# Mutating a minibinder against a Pectinidae chitin-binding protein

The target is a chitin-binding type-2 domain-containing protein from Pectinidae.

Target sequence: MVVLVLLFSAIFATGTPYECATNSSQNVEIGCRAYFRCLNGVGTLIDCTTINPQFVYNSAIGHCDDELNVAPPCGQQKDCTNKGDRSYADKDNSCLSYYTCNRDTFFGHNKCSPGLVFDEHLQTCNWPVNVDPPCGTHGTT

Starting binder: SLKKEVKKIYKKYEENKEKVKKVAKILGKSKDPKLRALAQVLPDIFKKMLKGNERKQYFLLNIAKEVFVIIEGLN

The two are predicted to dock like this:
């Protein structure tokens, strides 16, 4: 009991994720609308939508900002009029990002993790070999 | 619905915590800093998804589902 508690305390209480120690306080974008903040050896997920639904990470200034101040894909606007409640691959960015429509309203862009593309059928990012053209290569071999 | 799928994916996370921890370990060793950052925050993503408003749930649900796509691709 005591040993397990000390192990949990050491793991969770140190606040020194190896990423922060390695990258000298660099902030790292997570999917347009959040970033990993490294501050004093402590890494924190900062969700920009908590500040404002239209905020995204602006890497040029190192914090959340209005999406209208950010370059594509994260700042690009899309017309969701008469589109269904779903996400669409951002073909202007080689499907490496996607945007979401809900009740004809543009809910913003998000990015796939590195190595993945948006799969409109599955409605999540997927390995390109499993995604149909043009976004993926499924069936092209 | 969005709320129903959020609860389903959160339950899947709870049932597969060991696999999620394994993926976080693999991502934490990646040469790509975005994958290393994702690895640091995986549990927090699932928790914030469950508590989030509609826009946050759309955003975080897609990341949460992507974790399981990654798990399947590593098999």
């Amino acid at each position: 009991m005591v040993v397990l508690v000390l192990l949990f305390s050491a793991i969770f209480a140190t606040g020194t994720p190896y990423e922060c120690a390695t990258n000298s306080s660099q902030n790292v974008e997570i999917g347009c609308r959040a970033y990993f903040r490294c501050l004093n050896g402590v890494g924190t997920l900062i969700d920009c939508t908590t500040i404002n639904p239209q905020f995204v990470y602006n890497s040029a200034i190192g914090h959340c900002d209005d999406e209208l101040n950010v370059a594509p894909p994260c700042g690009q606007q899309k017309d969701c009029t008469n589109k269904g409640d779903r996400s669409y691959a951002d073909k202007d960015n080689s499907c490496l990002s996607y945007y979401t429509c809900n009740r004809d309203t543009f809910f913003g862009h998000n990015k796939c993790s590195p190595g993945l593309v948006f799969d409109e059928h599955l409605q999540t990012c997927n390995w390109p070999v499993n995604v149909d053209p043009p976004c993926g290569t499924h069936g092209t071999t | 619905s969005l709320k129903k799928e959020v609860k389903k994916i959160y339950k899947k996370y709870e049932e597969n915590k060991e696999k999620v921890k394994k993926v976080a370990k693999i991502l934490g060793k990646s040469k790509d800093p975005k994958l290393r950052a994702l690895a640091q925050v995986l549990p927090d993503i699932f928790k914030k998804m469950l508590k989030g408003n509609e826009r946050k749930q759309y955003f975080l649900l897609n990341i949460a589902k992507e974790v399981f796509v990654i798990i399947e691709g590593l098999n």

All structures and binding outcomes here are computed predictions, not measurements.

## 1. Lys34Glu + Ile63Leu

This pair is predicted to be beneficial and becomes the baseline. Lys34, in binder helix 2, forms a salt bridge with target Glu29 but sits near the like-charged target Lys111. Glu34 trades both for packing on target Ile30 and a hydrogen bond to the target's Gly31 backbone, which may suit this spot better. Position 63, in helix 3, only grazes the target either way, though its contribution cannot be separated.

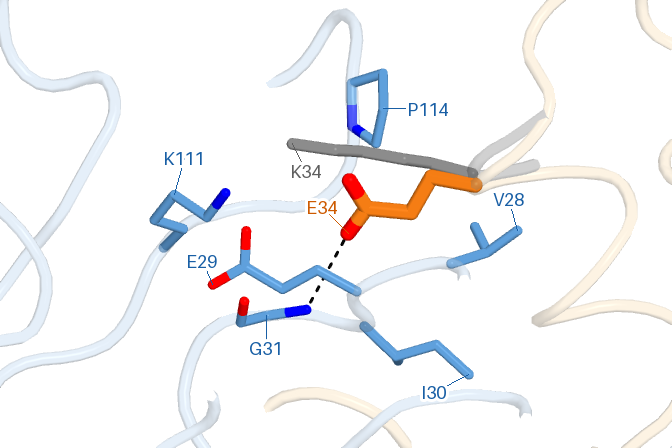
Lys34Glu near target Glu29, Gly31 and Lys111, with the old side chain gray, the new one orange and target residues blue. The close-ups each come from a single predicted structure, whose polar contacts are dashed; a bond that most other predictions lack is treated as absent in the text.

## 2. Arg55Tyr + Glu66Gln

The modelled interaction gets stronger, so both helix 3 mutations join the baseline. Arg55 pairs with target Glu67 but lies close to target Arg33. Tyr55 keeps the contacts with target Pro53, Phe106 and Phe107, adds packing on Gly108 and hydrogen-bonds to Gln54. A neutral ring plausibly fills this site without repulsion. Gln66 preserves the glutamate's hydrogen bonds to target Ser113, so the more visible change is at 55.

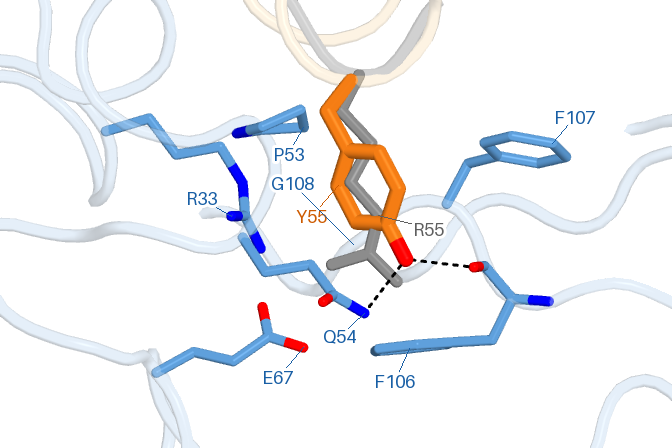
Arg55Tyr among target Arg33, Pro53, Gln54, Glu67 and Phe107.

## 3. Val41Arg + Tyr58His

This mutant is predicted to be strongly deleterious, and the baseline stays. Val41, in helix 2, rests on target Phe36 and Leu45, a greasy patch that the long, charged arginine leaves. His58, in helix 3, still packs on target Thr100 and Phe107 but lacks the tyrosine's hydrogen bond to Asn102. The whole pose shifts, making blame hard to assign.

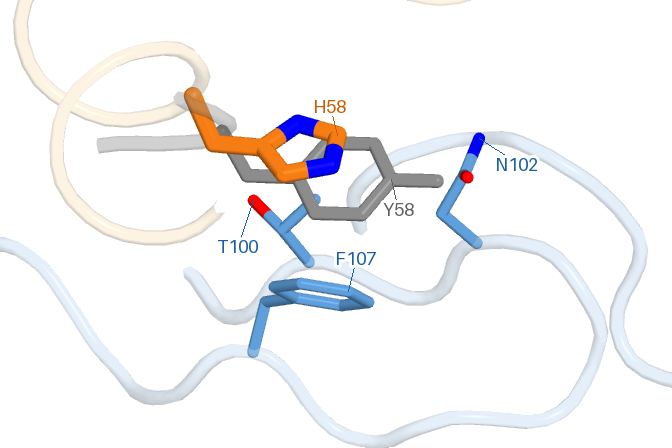
Tyr58His beside target Thr100, Asn102 and Phe107.

## 4. Glu34Leu + Lys65Ser

The modelled interaction gets much weaker, and neither mutation is kept. Leu34 packs on target Val28, Ile30 and Pro114, but its side chain cannot hydrogen-bond to Gly31. In helix 3, Lys65 reaches the backbone of target Gln123 and lies against Thr124, whereas the short serine hardly reaches Thr124. Either lost hydrogen bond could matter.

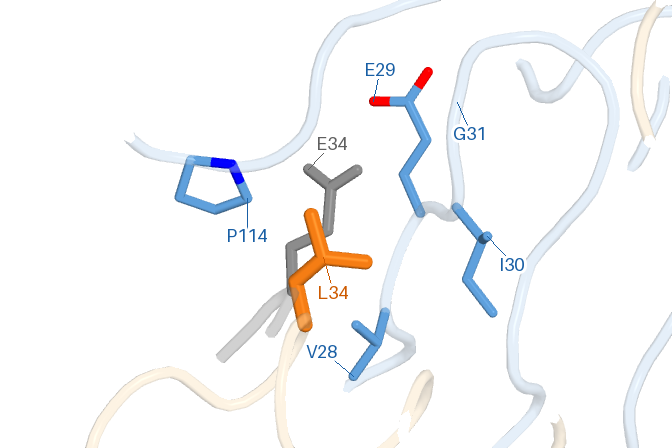
Glu34Leu against target Val28, Ile30, Gly31 and Pro114.

## 5. Glu54Val + Lys65Glu

These mutations are predicted to be deleterious and are dropped. At the start of helix 3, Val54 retains packing on target Phe107 but gives up the salt bridge with Arg103. Glu65 loses the bond to the target's Gln123 backbone. Lysine can donate a hydrogen bond to a backbone carbonyl and glutamate cannot, which may explain part of the decline.

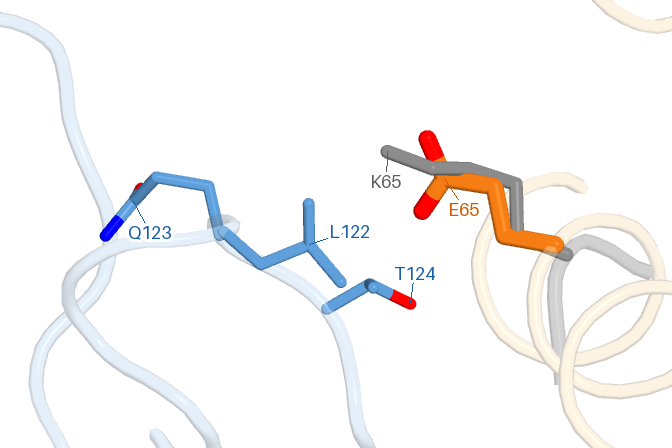
Lys65Glu next to target Leu122, Gln123 and Thr124.

## 6. Glu34Asp + Tyr55Leu

The modelled interaction weakens sharply, leaving the baseline in place. Asp34 keeps the charge but is one carbon shorter, and it contacts only target Pro114. Leu55 packs on target Thr49, Pro53 and Phe107 but loses the hydrogen bonds to Gln54 and the Phe106 backbone. Charge alone at 34 and greasiness alone at 55 seem insufficient, at least together.

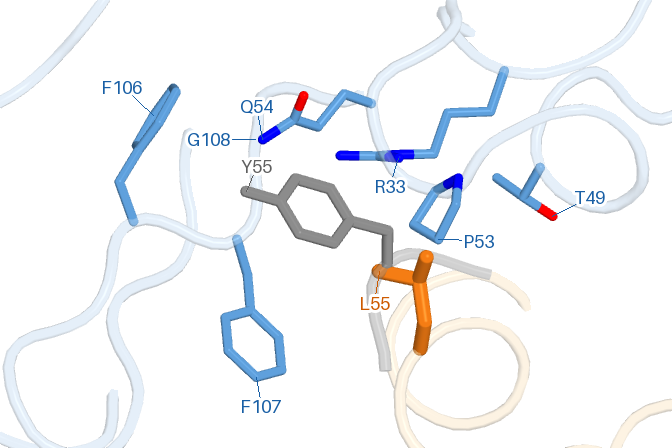
Tyr55Leu near target Thr49, Pro53, Gln54, Phe106 and Phe107.

## 7. Asp32Ile + Gln66His

A strongly deleterious effect is predicted, so the pair is discarded. Binder loop residue 32 touches target Pro114 before and after. His66 keeps both hydrogen bonds to target Ser113 and adds packing on Cys112. These contacts do not explain the drop, although binder Asn62 does lose a backbone hydrogen bond with target Thr124.

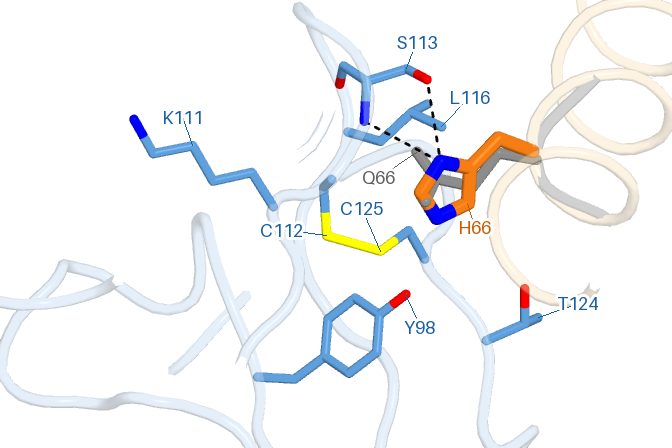
Gln66His among target Cys112, Ser113, Leu116 and Cys125.

## 8. Glu34Arg + Val69Phe

Here the modelled interaction is far weaker, and the baseline holds. Arg34 loses the bond to target Gly31 and restores a positive charge where lysine sat near target Lys111. Phe69, late in helix 3, adds contacts with target Leu122 and Thr124 while keeping the backbone bond to Trp127. Farther away, binder Tyr55 loses both hydrogen bonds, so the extra bulk may disturb the overall fit.

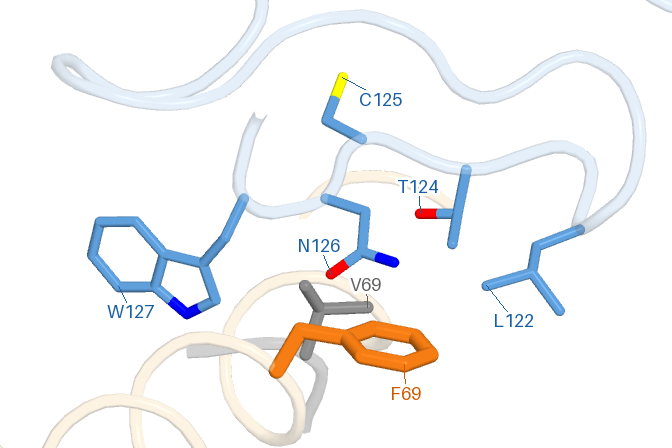
Val69Phe beside target Leu122, Thr124, Asn126 and Trp127.

## 9. Gln66Trp + Val69Ile

This combination is predicted to be strongly deleterious and is not retained. Trp66 lies against target Ser113, Leu116 and Trp127 but forms neither of the glutamine's hydrogen bonds to Ser113. Ile69 loses the backbone bond to target Trp127 and only brushes Asn126. Two enlarged side chains about a helical turn apart may keep this end from seating.

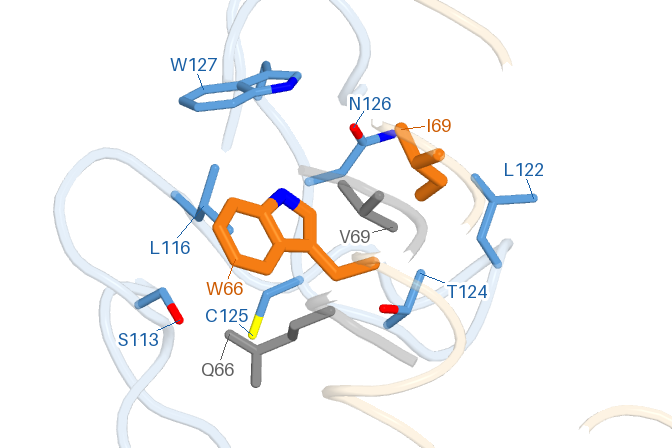
Gln66Trp + Val69Ile facing target Ser113, Leu116, Asn126 and Trp127.

## 10. Glu34Tyr + Glu54Tyr

The prediction is neutral, so the baseline is unchanged. Tyr34 packs on target Val28, Ile30 and Pro114 and hydrogen-bonds to Ser113 instead of Gly31. Tyr54 exchanges the salt bridge with target Arg103 for packing on Asn102. Neither negative charge appears essential, and position 34 may simply want enough reach to both pack and hydrogen-bond.

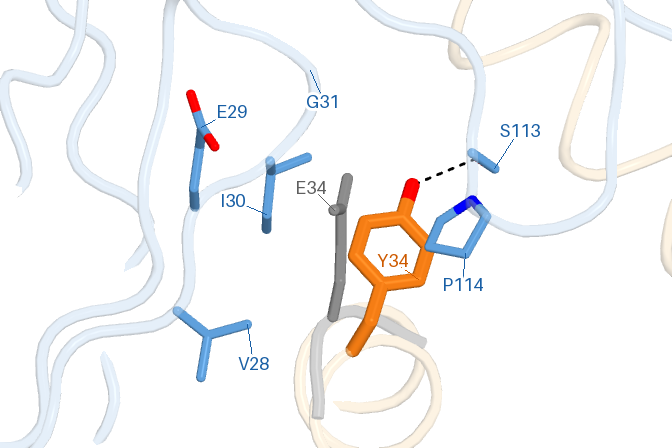
Glu34Tyr near target Val28, Ile30, Ser113 and Pro114.

## 11. Tyr58Arg + Leu60Phe

The modelled interaction stays about the same, and the mutant is not adopted. Arg58 keeps only target Thr100, losing Phe107 and the bond to Asn102. Phe60, in helix 3, packs on target Asp47, which leucine scarcely reaches, and binder Lys48 and Lys56 gain salt bridges to that aspartate. These gains may offset the losses, or Tyr58 may be dispensable, which would point toward Val41Arg in mutant 3.

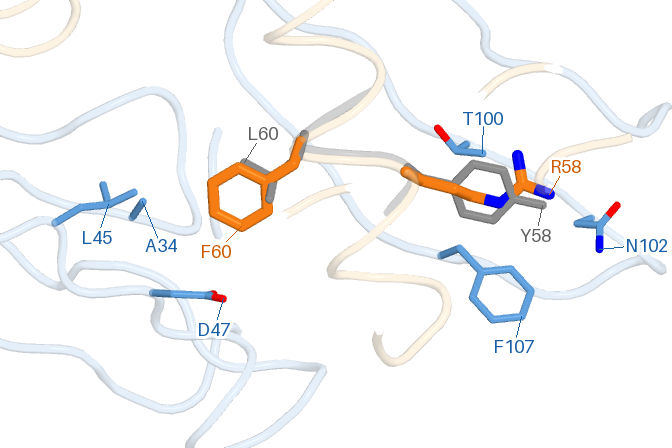
Tyr58Arg + Leu60Phe with target Asp47, Thr100, Asn102 and Phe107.

## 12. Asp44Leu + Glu54Lys

This pair is predicted to be neutral and is not carried forward. Position 44, in helix 2, only skims the target with either side chain. Lys54 loses the salt bridge with target Arg103 but hydrogen-bonds to Asn102 and still packs on Phe107. Tolerance of a charge reversal suggests that this bridge is replaceable, making Lys65Glu the likelier problem in mutant 5.

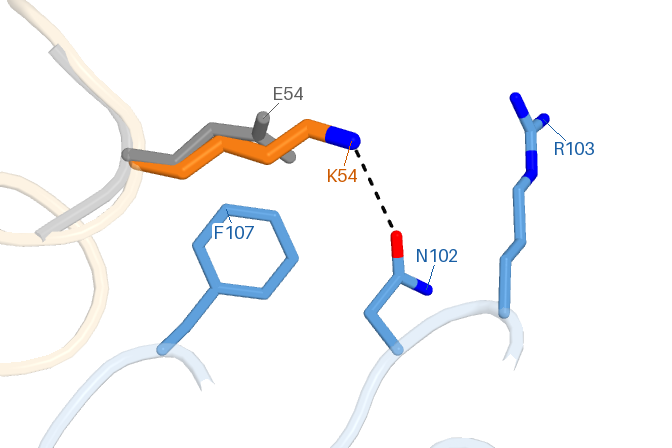
Glu54Lys beside target Asn102, Arg103 and Phe107.

## 13. Phe59Ala + Leu63Glu

The modelled interaction becomes much weaker, and both mutations are dropped. Phe59, in the middle of helix 3, packs on target Gly31, Arg33, Ala34 and Asn110, and alanine probably leaves that space unfilled. Glu63 gains a hydrogen bond to target Asn110, but may pay for bringing a charge into the interface. Binder Glu34 also loses its bond to target Gly31.

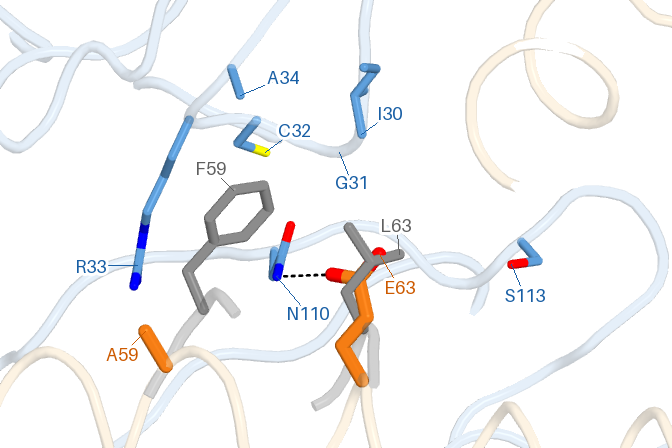
Phe59Ala + Leu63Glu against target Gly31, Arg33, Ala34 and Asn110.

## 14. Leu38Arg + Tyr55Asp

Strongly deleterious is the prediction, and the baseline stands. Asp55 retains only target Phe107 from the tyrosine's broad set of contacts. In helix 2, Leu38 lightly touches target Ile30 and Ser113, while Arg38 brings a positive charge toward target Lys111. The pose shifts, plausibly through the lost ring, repulsion or both.

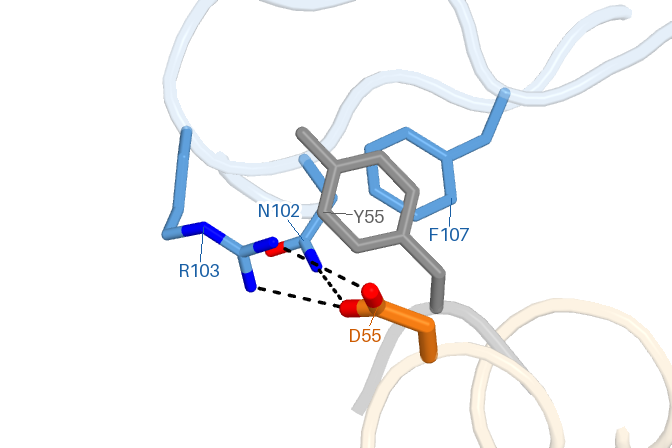
Tyr55Asp near target Asn102, Arg103 and Phe107, with the old binder laid onto the new pose.

## 15. Asp32Asn + Val41Pro

The modelled interaction weakens greatly, so neither change is kept. Asn32 packs on target Pro114 just as aspartate does. Pro41 keeps target Leu45 but swaps Phe36 for Tyr18. Proline lacks the backbone NH that a helix relies on, so it may distort helix 2, consistent with binder Glu34 losing its contacts with target Glu29, Ile30 and Gly31.

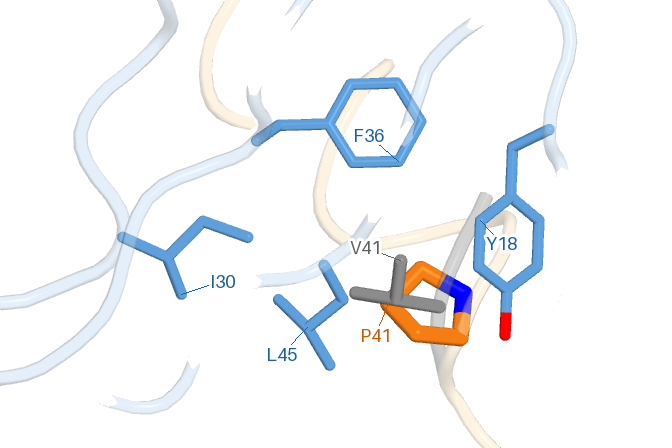
Val41Pro among target Tyr18, Ile30, Phe36 and Leu45.

## 16. Leu63Asn + Gln66Glu

This mutant is predicted to be strongly deleterious and does not replace the baseline. Glu66 restores the starting residue and keeps the hydrogen bonds to target Ser113. Asn63 only grazes target Asn110, and binder Glu34 again loses its bond to target Gly31. Direct contacts explain little. As in mutant 13, a polar residue at 63 may disturb packing between the binder's helices, though the returning charge at 66 could also contribute.

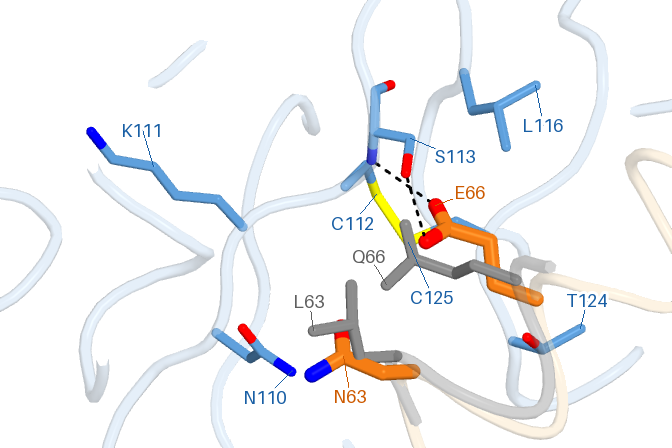
Leu63Asn + Gln66Glu near target Asn110, Ser113, Leu116 and Cys125.

## The best design and what the target wants

The best design is mutant 2, carrying Lys34Glu + Arg55Tyr + Ile63Leu + Glu66Gln. Its modelled interaction is much stronger than the starting binder's, and the interface is predicted with confidence.

Final binder: SLKKEVKKIYKKYEENKEKVKKVAKILGKSKDPELRALAQVLPDIFKKMLKGNEYKQYFLLNLAKQVFVIIEGLN

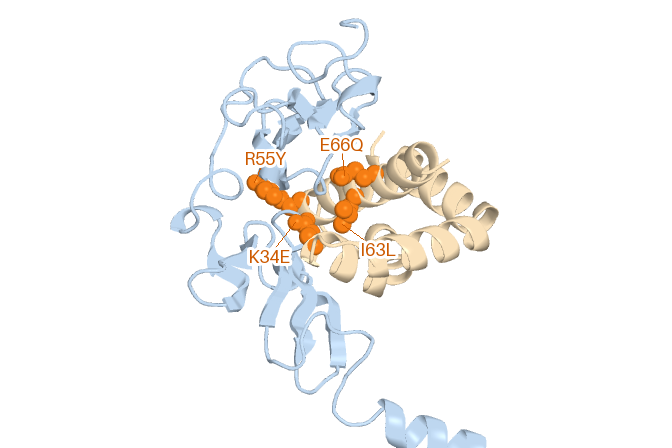
The final complex, with the target pale blue, the binder pale orange and side chains that differ from the start as orange spheres.

Since every mutant changes two positions, individual preferences are inferences. Along binder helix 3, the predictions favor a tyrosine at 55 that packs and hydrogen-bonds around target Pro53, Gln54 and Phe107, a large hydrophobic residue at 59 against target Arg33 and Ala34, and a nonpolar one at 63. Further along, they favor lysine at 65 to reach the target's Gln123 backbone, glutamine at 66 for target Ser113, and a compact valine at 69 beside target Asn126 and Trp127.

On helix 2, they favor valine at 41 against target Phe36 and Leu45, and a residue at 34 that both packs near target Pro114 and hydrogen-bonds, as glutamate and tyrosine do. Binder positions 44, 54, 58 and 60 look more forgiving.

The predictions argue against positive charge near target Lys111, proline within helix 2, shorter side chains at binder positions 55, 59 and 65, and extra bulk at 66 and 69. At this site, a well-fitting side chain with a hydrogen bond seems to count for more than a salt bridge.